Nanobody changes at the surface of a Nitrosomonas TIR domain

The surface this nanobody covers is a patch of helices and loops on a TIR domain-containing protein from Nitrosomonas, where aromatic side chains lie among polar and charged ones. All structures and binding effects described here come from computation rather than experiment.

Target sequence: MATKLFLSHAHDEAEFALKFADWLEVAFSRSVEVICTSRPSHRIGSGHMVTTGIMKHLRDSKVALSLLTPHGVSNPWLFYEMGAAHALELVFIPCLARGSRFSDLPPQAWEYQGAELYSDADLAKFVRDLAHILKLECPKMIHAKAILGILSSEAV

Starting binder sequence: QVQLQESGGGLVQAGGSLRLSCAASGSTSSIFITGWYRQAPGKEREQVAGINSYGSTRYADSVKGRFTISRDNDTVYLQMNSLKPEDTAVYYCAATLQYSSGSGGRAKYWGQGTQVTVSS

Numbering runs sequentially along each chain and follows no antibody scheme. At the start, the binder's first binding loop, CDR1, touches target Q113, CDR2 spans target residues from F102 to K125, and CDR3 reaches target H86, D129 and H132. Each mutant is made from and compared with the reference, the best design so far.

What happens with F to Y at position 32, in CDR1? The mutant scores level with the reference, and the change is not kept. Either ring rests against target Q113, and the added hydroxyl finds no hydrogen-bond partner.

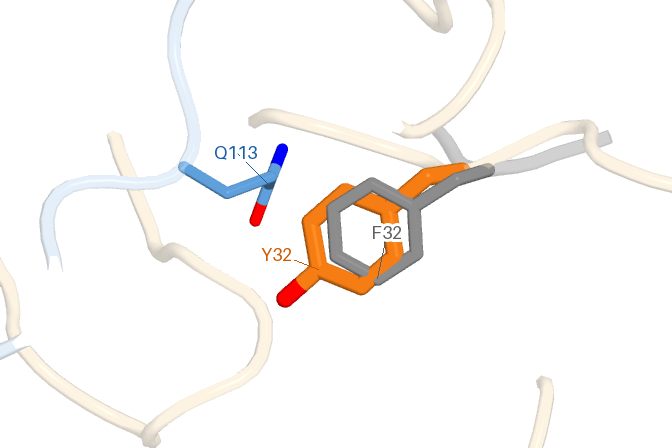
F to Y at position 32 beside target Q113, with the old side chain gray, the new one orange and target residues blue. Each close-up shows one of several predicted models, with close polar atoms joined by dashes; only those that persist from model to model count as bonds in the text.

How does CDR2 respond to N to I at position 52 with R to I at position 58? The mutant is a far poorer predicted binder and is dropped. Binder N52 normally touches target F102 and hydrogen-bonds to the G114 backbone, while binder R58 lies against target F102, S103 and W110. Isoleucine cannot replace that hydrogen bond, which may matter, but the mutant cannot be placed reliably on the target.

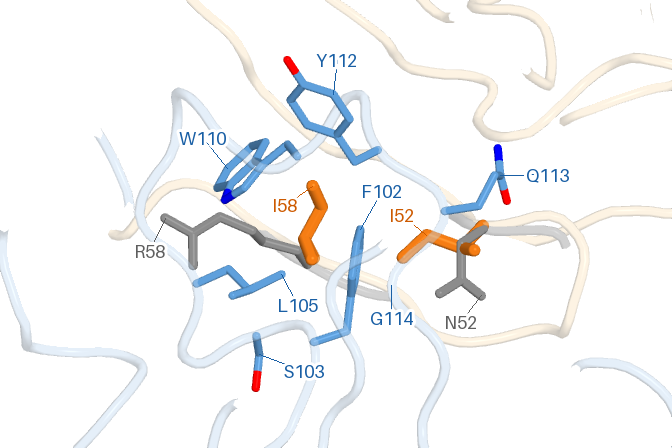
Isoleucines at positions 52 and 58, overlaid on the earlier pose, near target F102, W110 and G114.

What if R to I at position 58 comes with S to P at position 101, in CDR3? This pair is predicted to boost binding and becomes the reference. Binder I58 keeps the arginine's partners. Where serine only grazes target V91, proline packs against V91 and E89, and neighboring binder G102 gains backbone hydrogen bonds to target H86 and L90. Proline may steady the loop, though neither change is tested alone.

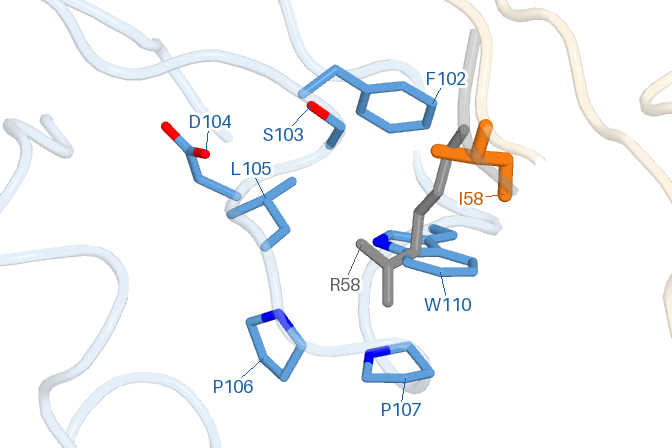
R to I at position 58, with target F102, S103, P107 and W110.

What follows from F to Y at position 32 plus T to I at position 96, in CDR3? The mutant is predicted to bind more tightly, and both changes are kept. Binder Y32 stays on target Q113, while I96 trades threonine's faint touch there for packing on target E111. The binder shifts, bringing its I33 against target E111 and Y112. Since the tyrosine alone makes no difference in the starting design, I96 or the combination is the likelier cause.

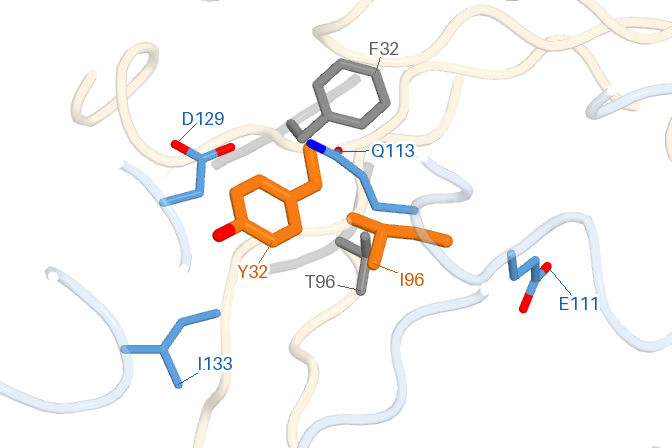
F to Y at position 32 and T to I at position 96, with target E111 and Q113.

How does Q to K at position 98, in CDR3, fare? It scores below the reference, so glutamine stays. Binder Q98 leans on target I133, whereas lysine finds no lasting partner. The pose also moves, and binder I33 leaves target E111 and Y112. A charge may be a poor match for the nonpolar I133 side chain.

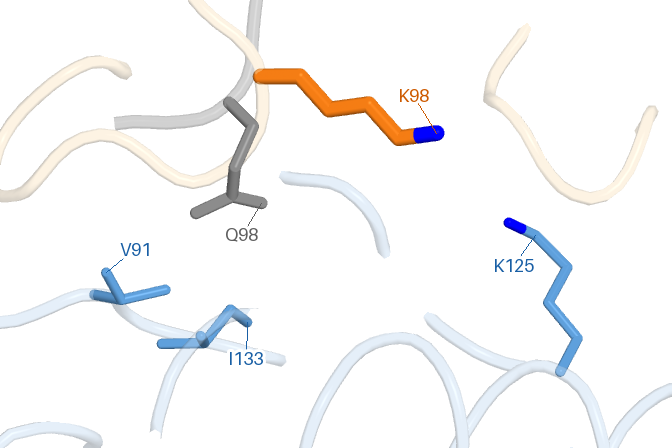
Q to K at position 98, with target V91, K125 and I133.

What does I to G at position 58 do? It gives a better predicted binder, which becomes the reference. Isoleucine packs against target F102, S103 and W110, which glycine hardly reaches. However, binder framework residue Q47 regains contact with target W110, and the backbone of binder S53 again hydrogen-bonds to target Q113. Removing a side chain plausibly lets its neighbors settle, so a residue that makes contacts is not necessarily helping.

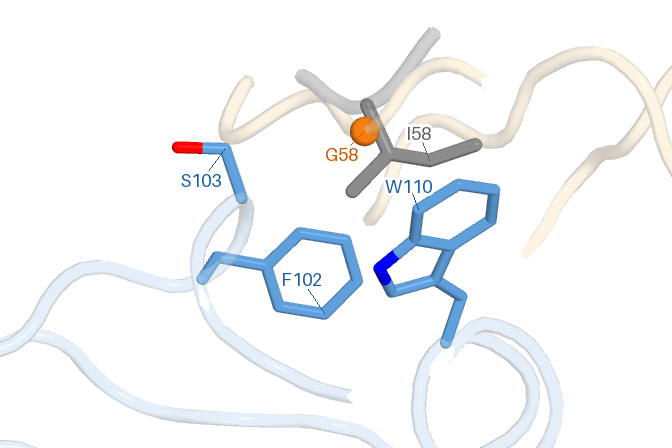
I to G at position 58, facing target F102, S103 and W110.

What is the effect of Y to D at position 54, in CDR2? It is predicted to diminish binding greatly and is discarded. The tyrosine lies against target Q113, A115, D122 and K125 and hydrogen-bonds to the F126 backbone. No dependable pose emerges for the mutant. Aspartate is probably too short to fill this site, and target D122 may repel it.

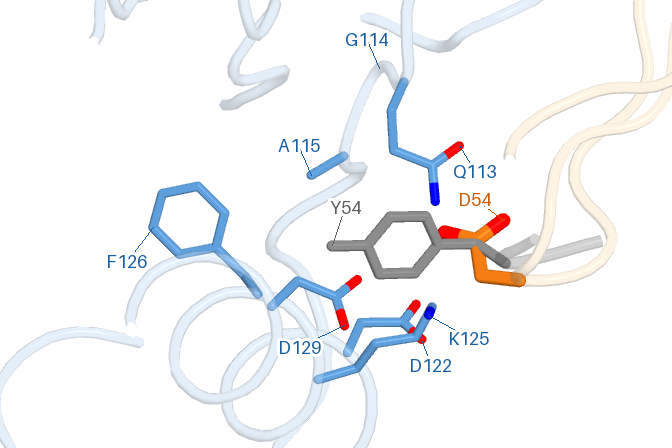
Y to D at position 54, overlaid on the earlier pose, among target A115, D122, K125 and F126.

What about S to R at position 53, next door? The mutant scores far below the reference, and serine stays. The serine side chain hydrogen-bonds to target Q113 and K125. Arginine loses those bonds, keeping the backbone link to Q113 and adding a salt bridge to target D129, while binder I33 loses its packing. Bulk and a positive charge near target K125 may cost more than the salt bridge returns.

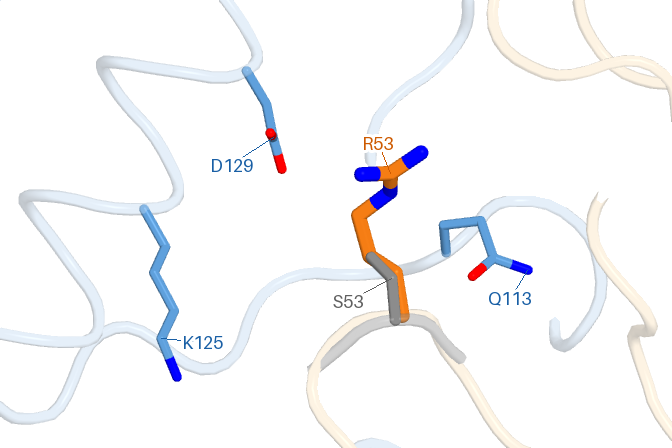
S to R at position 53, with target Q113, K125 and D129.

How does G to R at position 58 work alongside Y to Q at position 99, in CDR3? The mutant is predicted to bind more weakly and is set aside. Arginine restores packing on target F102, S103 and W110, and glutamine sits against target V91, which tyrosine only brushes. These added contacts do not explain the decline, though it fits a preference for glycine at position 58.

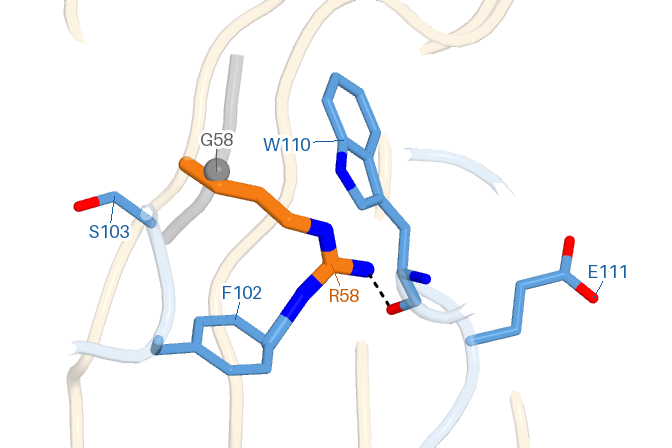
G to R at position 58, with target F102, S103, W110 and E111.

What comes of S to I at position 103, in the binder's CDR3? Predicted binding is essentially unchanged, and the reference stands. Serine has no stable contact, while isoleucine reaches target Y112. As the pose shifts, binder Y99 gains target I93 and Q113, but binder I33 loses target E111 and Y112, so gains and losses may cancel.

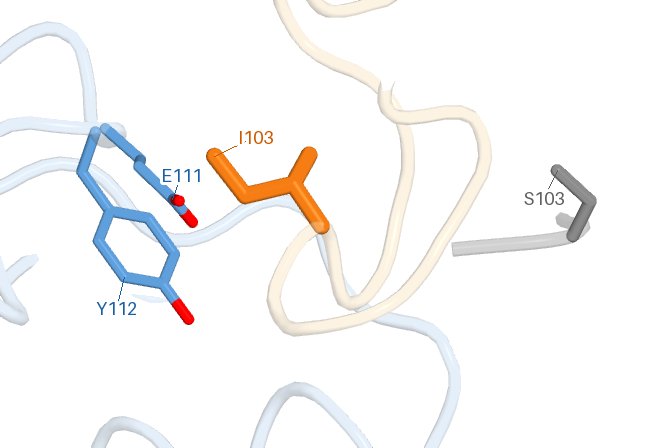
S to I at position 103 near target E111 and Y112, with the old binder overlaid on the new pose.

How does S to D at position 53 compare? It scores about the same as the reference and is not adopted. Aspartate keeps the backbone bond to target Q113 and, in a shifted pose, replaces serine's side-chain hydrogen bonds with a salt bridge to target K125. It also sits near the negative target D129, which may offset that attraction.

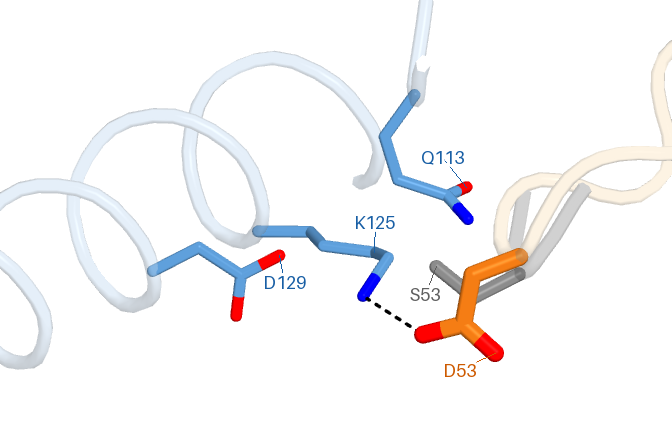
S to D at position 53, with target Q113, K125 and D129.

What results from I to L at position 33, in CDR1? The mutant is predicted to bind more tightly and becomes the reference. Isoleucine contacts target E111 and Y112, whereas leucine contacts W110 and E111. Binder Y32 now reaches target Y112 and hydrogen-bonds to the G114 backbone, and binder Q47 meets target P107. Leucine's different branching seems to improve the fit enough to outweigh hydrogen bonds lost by binder N52 and S53.

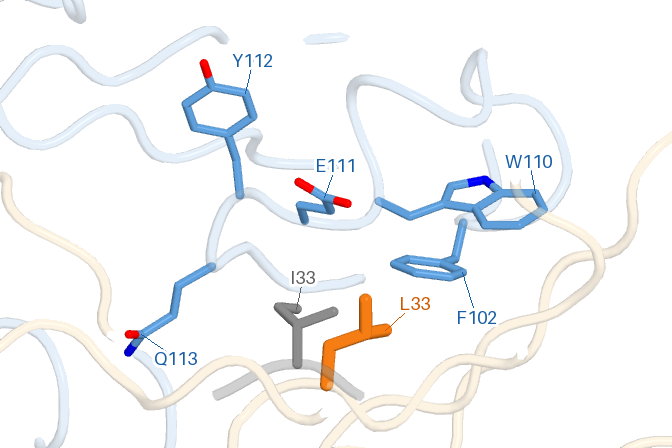
I to L at position 33, with target W110, E111 and Y112.

Where does Y to K at position 32 leave the design? It is an equally good predicted binder, so the reference keeps tyrosine. Lysine gives up the contacts with target Y112, Q113 and G114 and makes no steady ones itself. Neighbors appear to compensate: binder L33 takes over target Y112 and Q113, and binder N52 bonds to the target G114 backbone again.

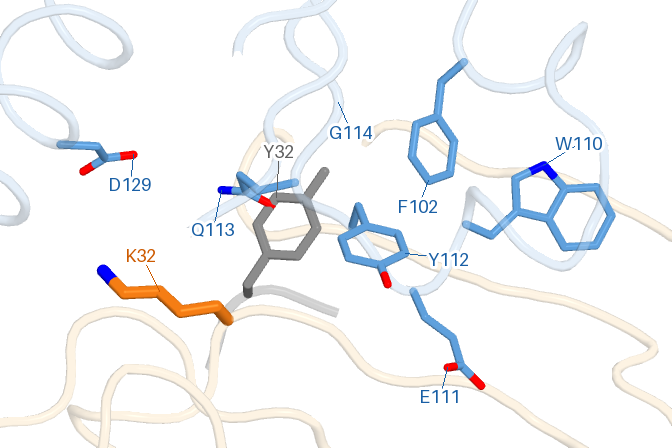
Y to K at position 32, with target Y112, Q113 and G114.

What does S to M at position 56, in CDR2, bring? It is predicted to diminish binding and is not kept. Serine touches only target F102, while methionine also reaches A115 and E116. Although some contacts return elsewhere, binder Y32 and Y54 lose hydrogen bonds to target G114 and D129 respectively, and binder Q47 leaves target P107. The longer side chain may unsettle the surrounding fit.

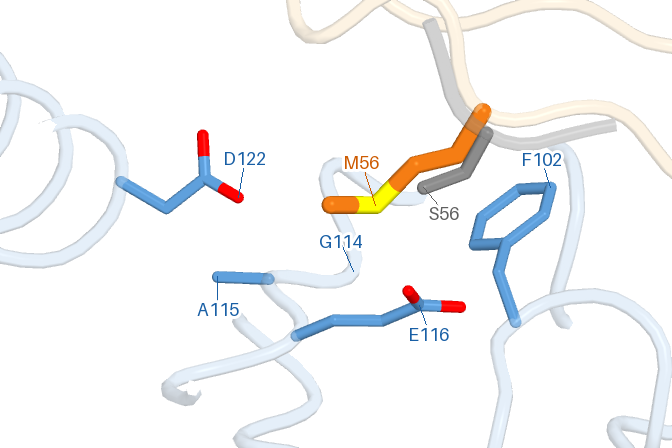
S to M at position 56, with target F102, A115 and E116.

How does the binder take G to E at position 58 with S to A at position 103? It becomes a much poorer predicted binder, and both changes are dropped. Glutamate presses on target W110, and binder A103 exchanges a slight touch on target V91 for packing on Y112 and a backbone bond to H86. Meanwhile binder Y54 loses target D122 and F126. A side chain at position 58 is again a suspect, but the alanine cannot be cleared.

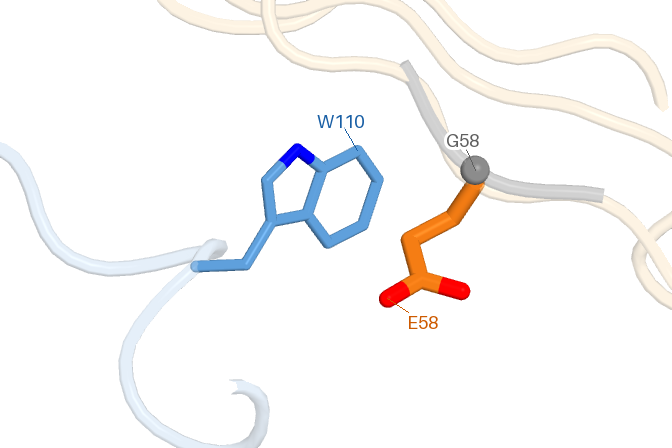
G to E at position 58 beside target W110, with the old binder overlaid on the new pose.

What happens when CDR3 carries P to S at position 101 and R to K at position 106? The mutant scores below the reference and is rejected. Proline by now rests on target H132 and K135, and serine holds neither. Lysine keeps arginine's packing on target Y112 but swaps a hydrogen bond to the E111 backbone for a salt bridge to its side chain. Either loss could account for the decline.

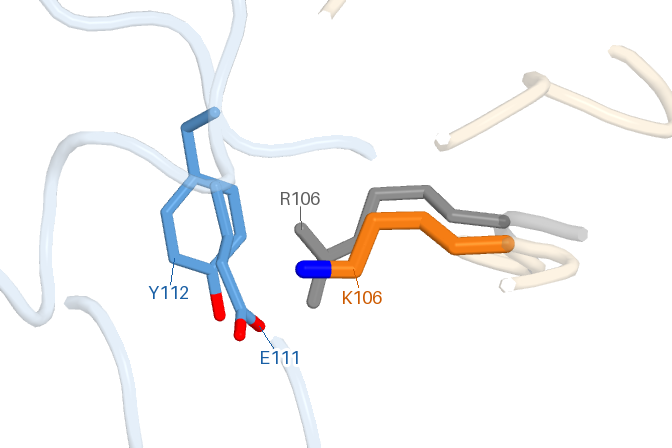
R to K at position 106, with target E111 and Y112.

And if R to K at position 106 is paired with Y to F at position 59, in CDR2? The mutant is predicted to bind far more weakly, so neither change stays. This time lysine has no persistent contact, giving up target E111 and Y112. Either ring at position 59 only skims target W110. The contacts point toward position 106, although the missing tyrosine hydroxyl could matter within the nanobody itself.

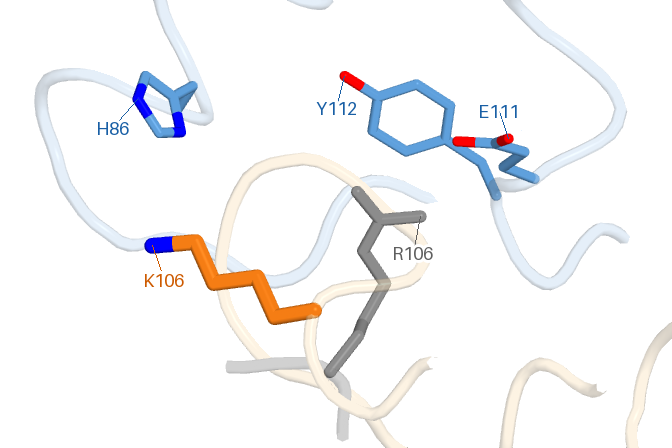
R to K at position 106, with target H86, E111 and Y112.

What do Y to P at position 54 and K to H at position 108, in CDR3, do together? The mutant scores far below the reference and is discarded. Proline loses tyrosine's packing on target A115, D122 and K125 and its hydrogen bonds to F126 and D129. Histidine loses lysine's salt bridge to target E111, and the pose shifts. Both may contribute, and the result agrees with the earlier cost of replacing binder Y54.

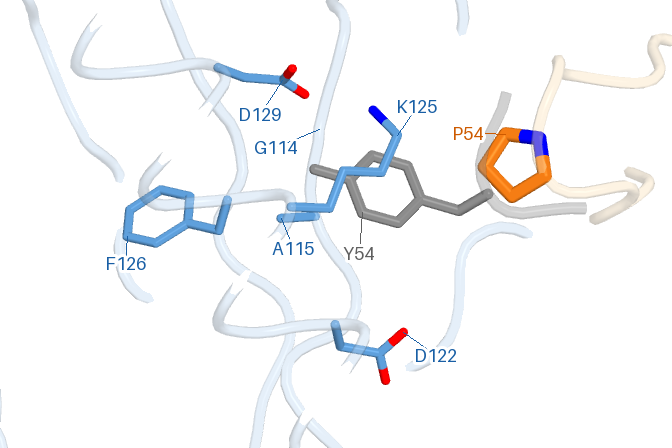
Y to P at position 54, with target A115, D122, K125, F126 and D129.

The best design overall is the reference that gains leucine at position 33. It differs from the start by Y32, L33, G58, I96 and P101, and it is a far better predicted binder, with a confidently modelled interface.

Final binder sequence: QVQLQESGGGLVQAGGSLRLSCAASGSTSSIYLTGWYRQAPGKEREQVAGINSYGSTGYADSVKGRFTISRDNDTVYLQMNSLKPEDTAVYYCAAILQYSPGSGGRAKYWGQGTQVTVSS

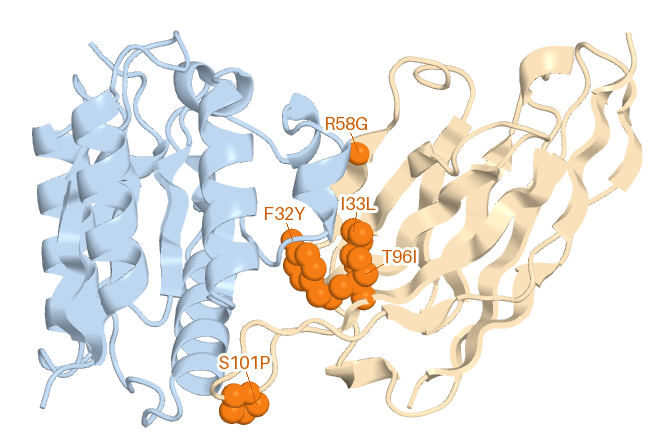
The whole final complex, with the target pale blue, the binder pale orange and side chains that differ from the start as orange spheres.

The predictions favor a binder that fits closely around the target stretch from W110 to G114. Binder L33 and I96 supply aliphatic packing there, while binder Y37 and R106 hydrogen-bond to target E111 and binder K108 forms a salt bridge with it. Binder Q47 covers target P107 and W110. Position 32 is more forgiving, tolerating phenylalanine, tyrosine or lysine where each is tried. In CDR3, the favored design sets Y99 against target V91, F92, Q113 and I133, and P101 against target H132 and K135, though neither is tested alone.

In CDR2, the predictions favor tyrosine at position 54, against the target helix bearing D122 and K125, with small polar residues at 53 and 56 and glycine at 58. They argue against replacing Y54, against arginine at 53 or methionine at 56, and, in CDR3, against lysine at 98. Paired changes also suggest leaving binder N52, R106 and K108 alone. On this surface, an extra contact or salt bridge is worth little in predicted binding if the neighboring fit suffers.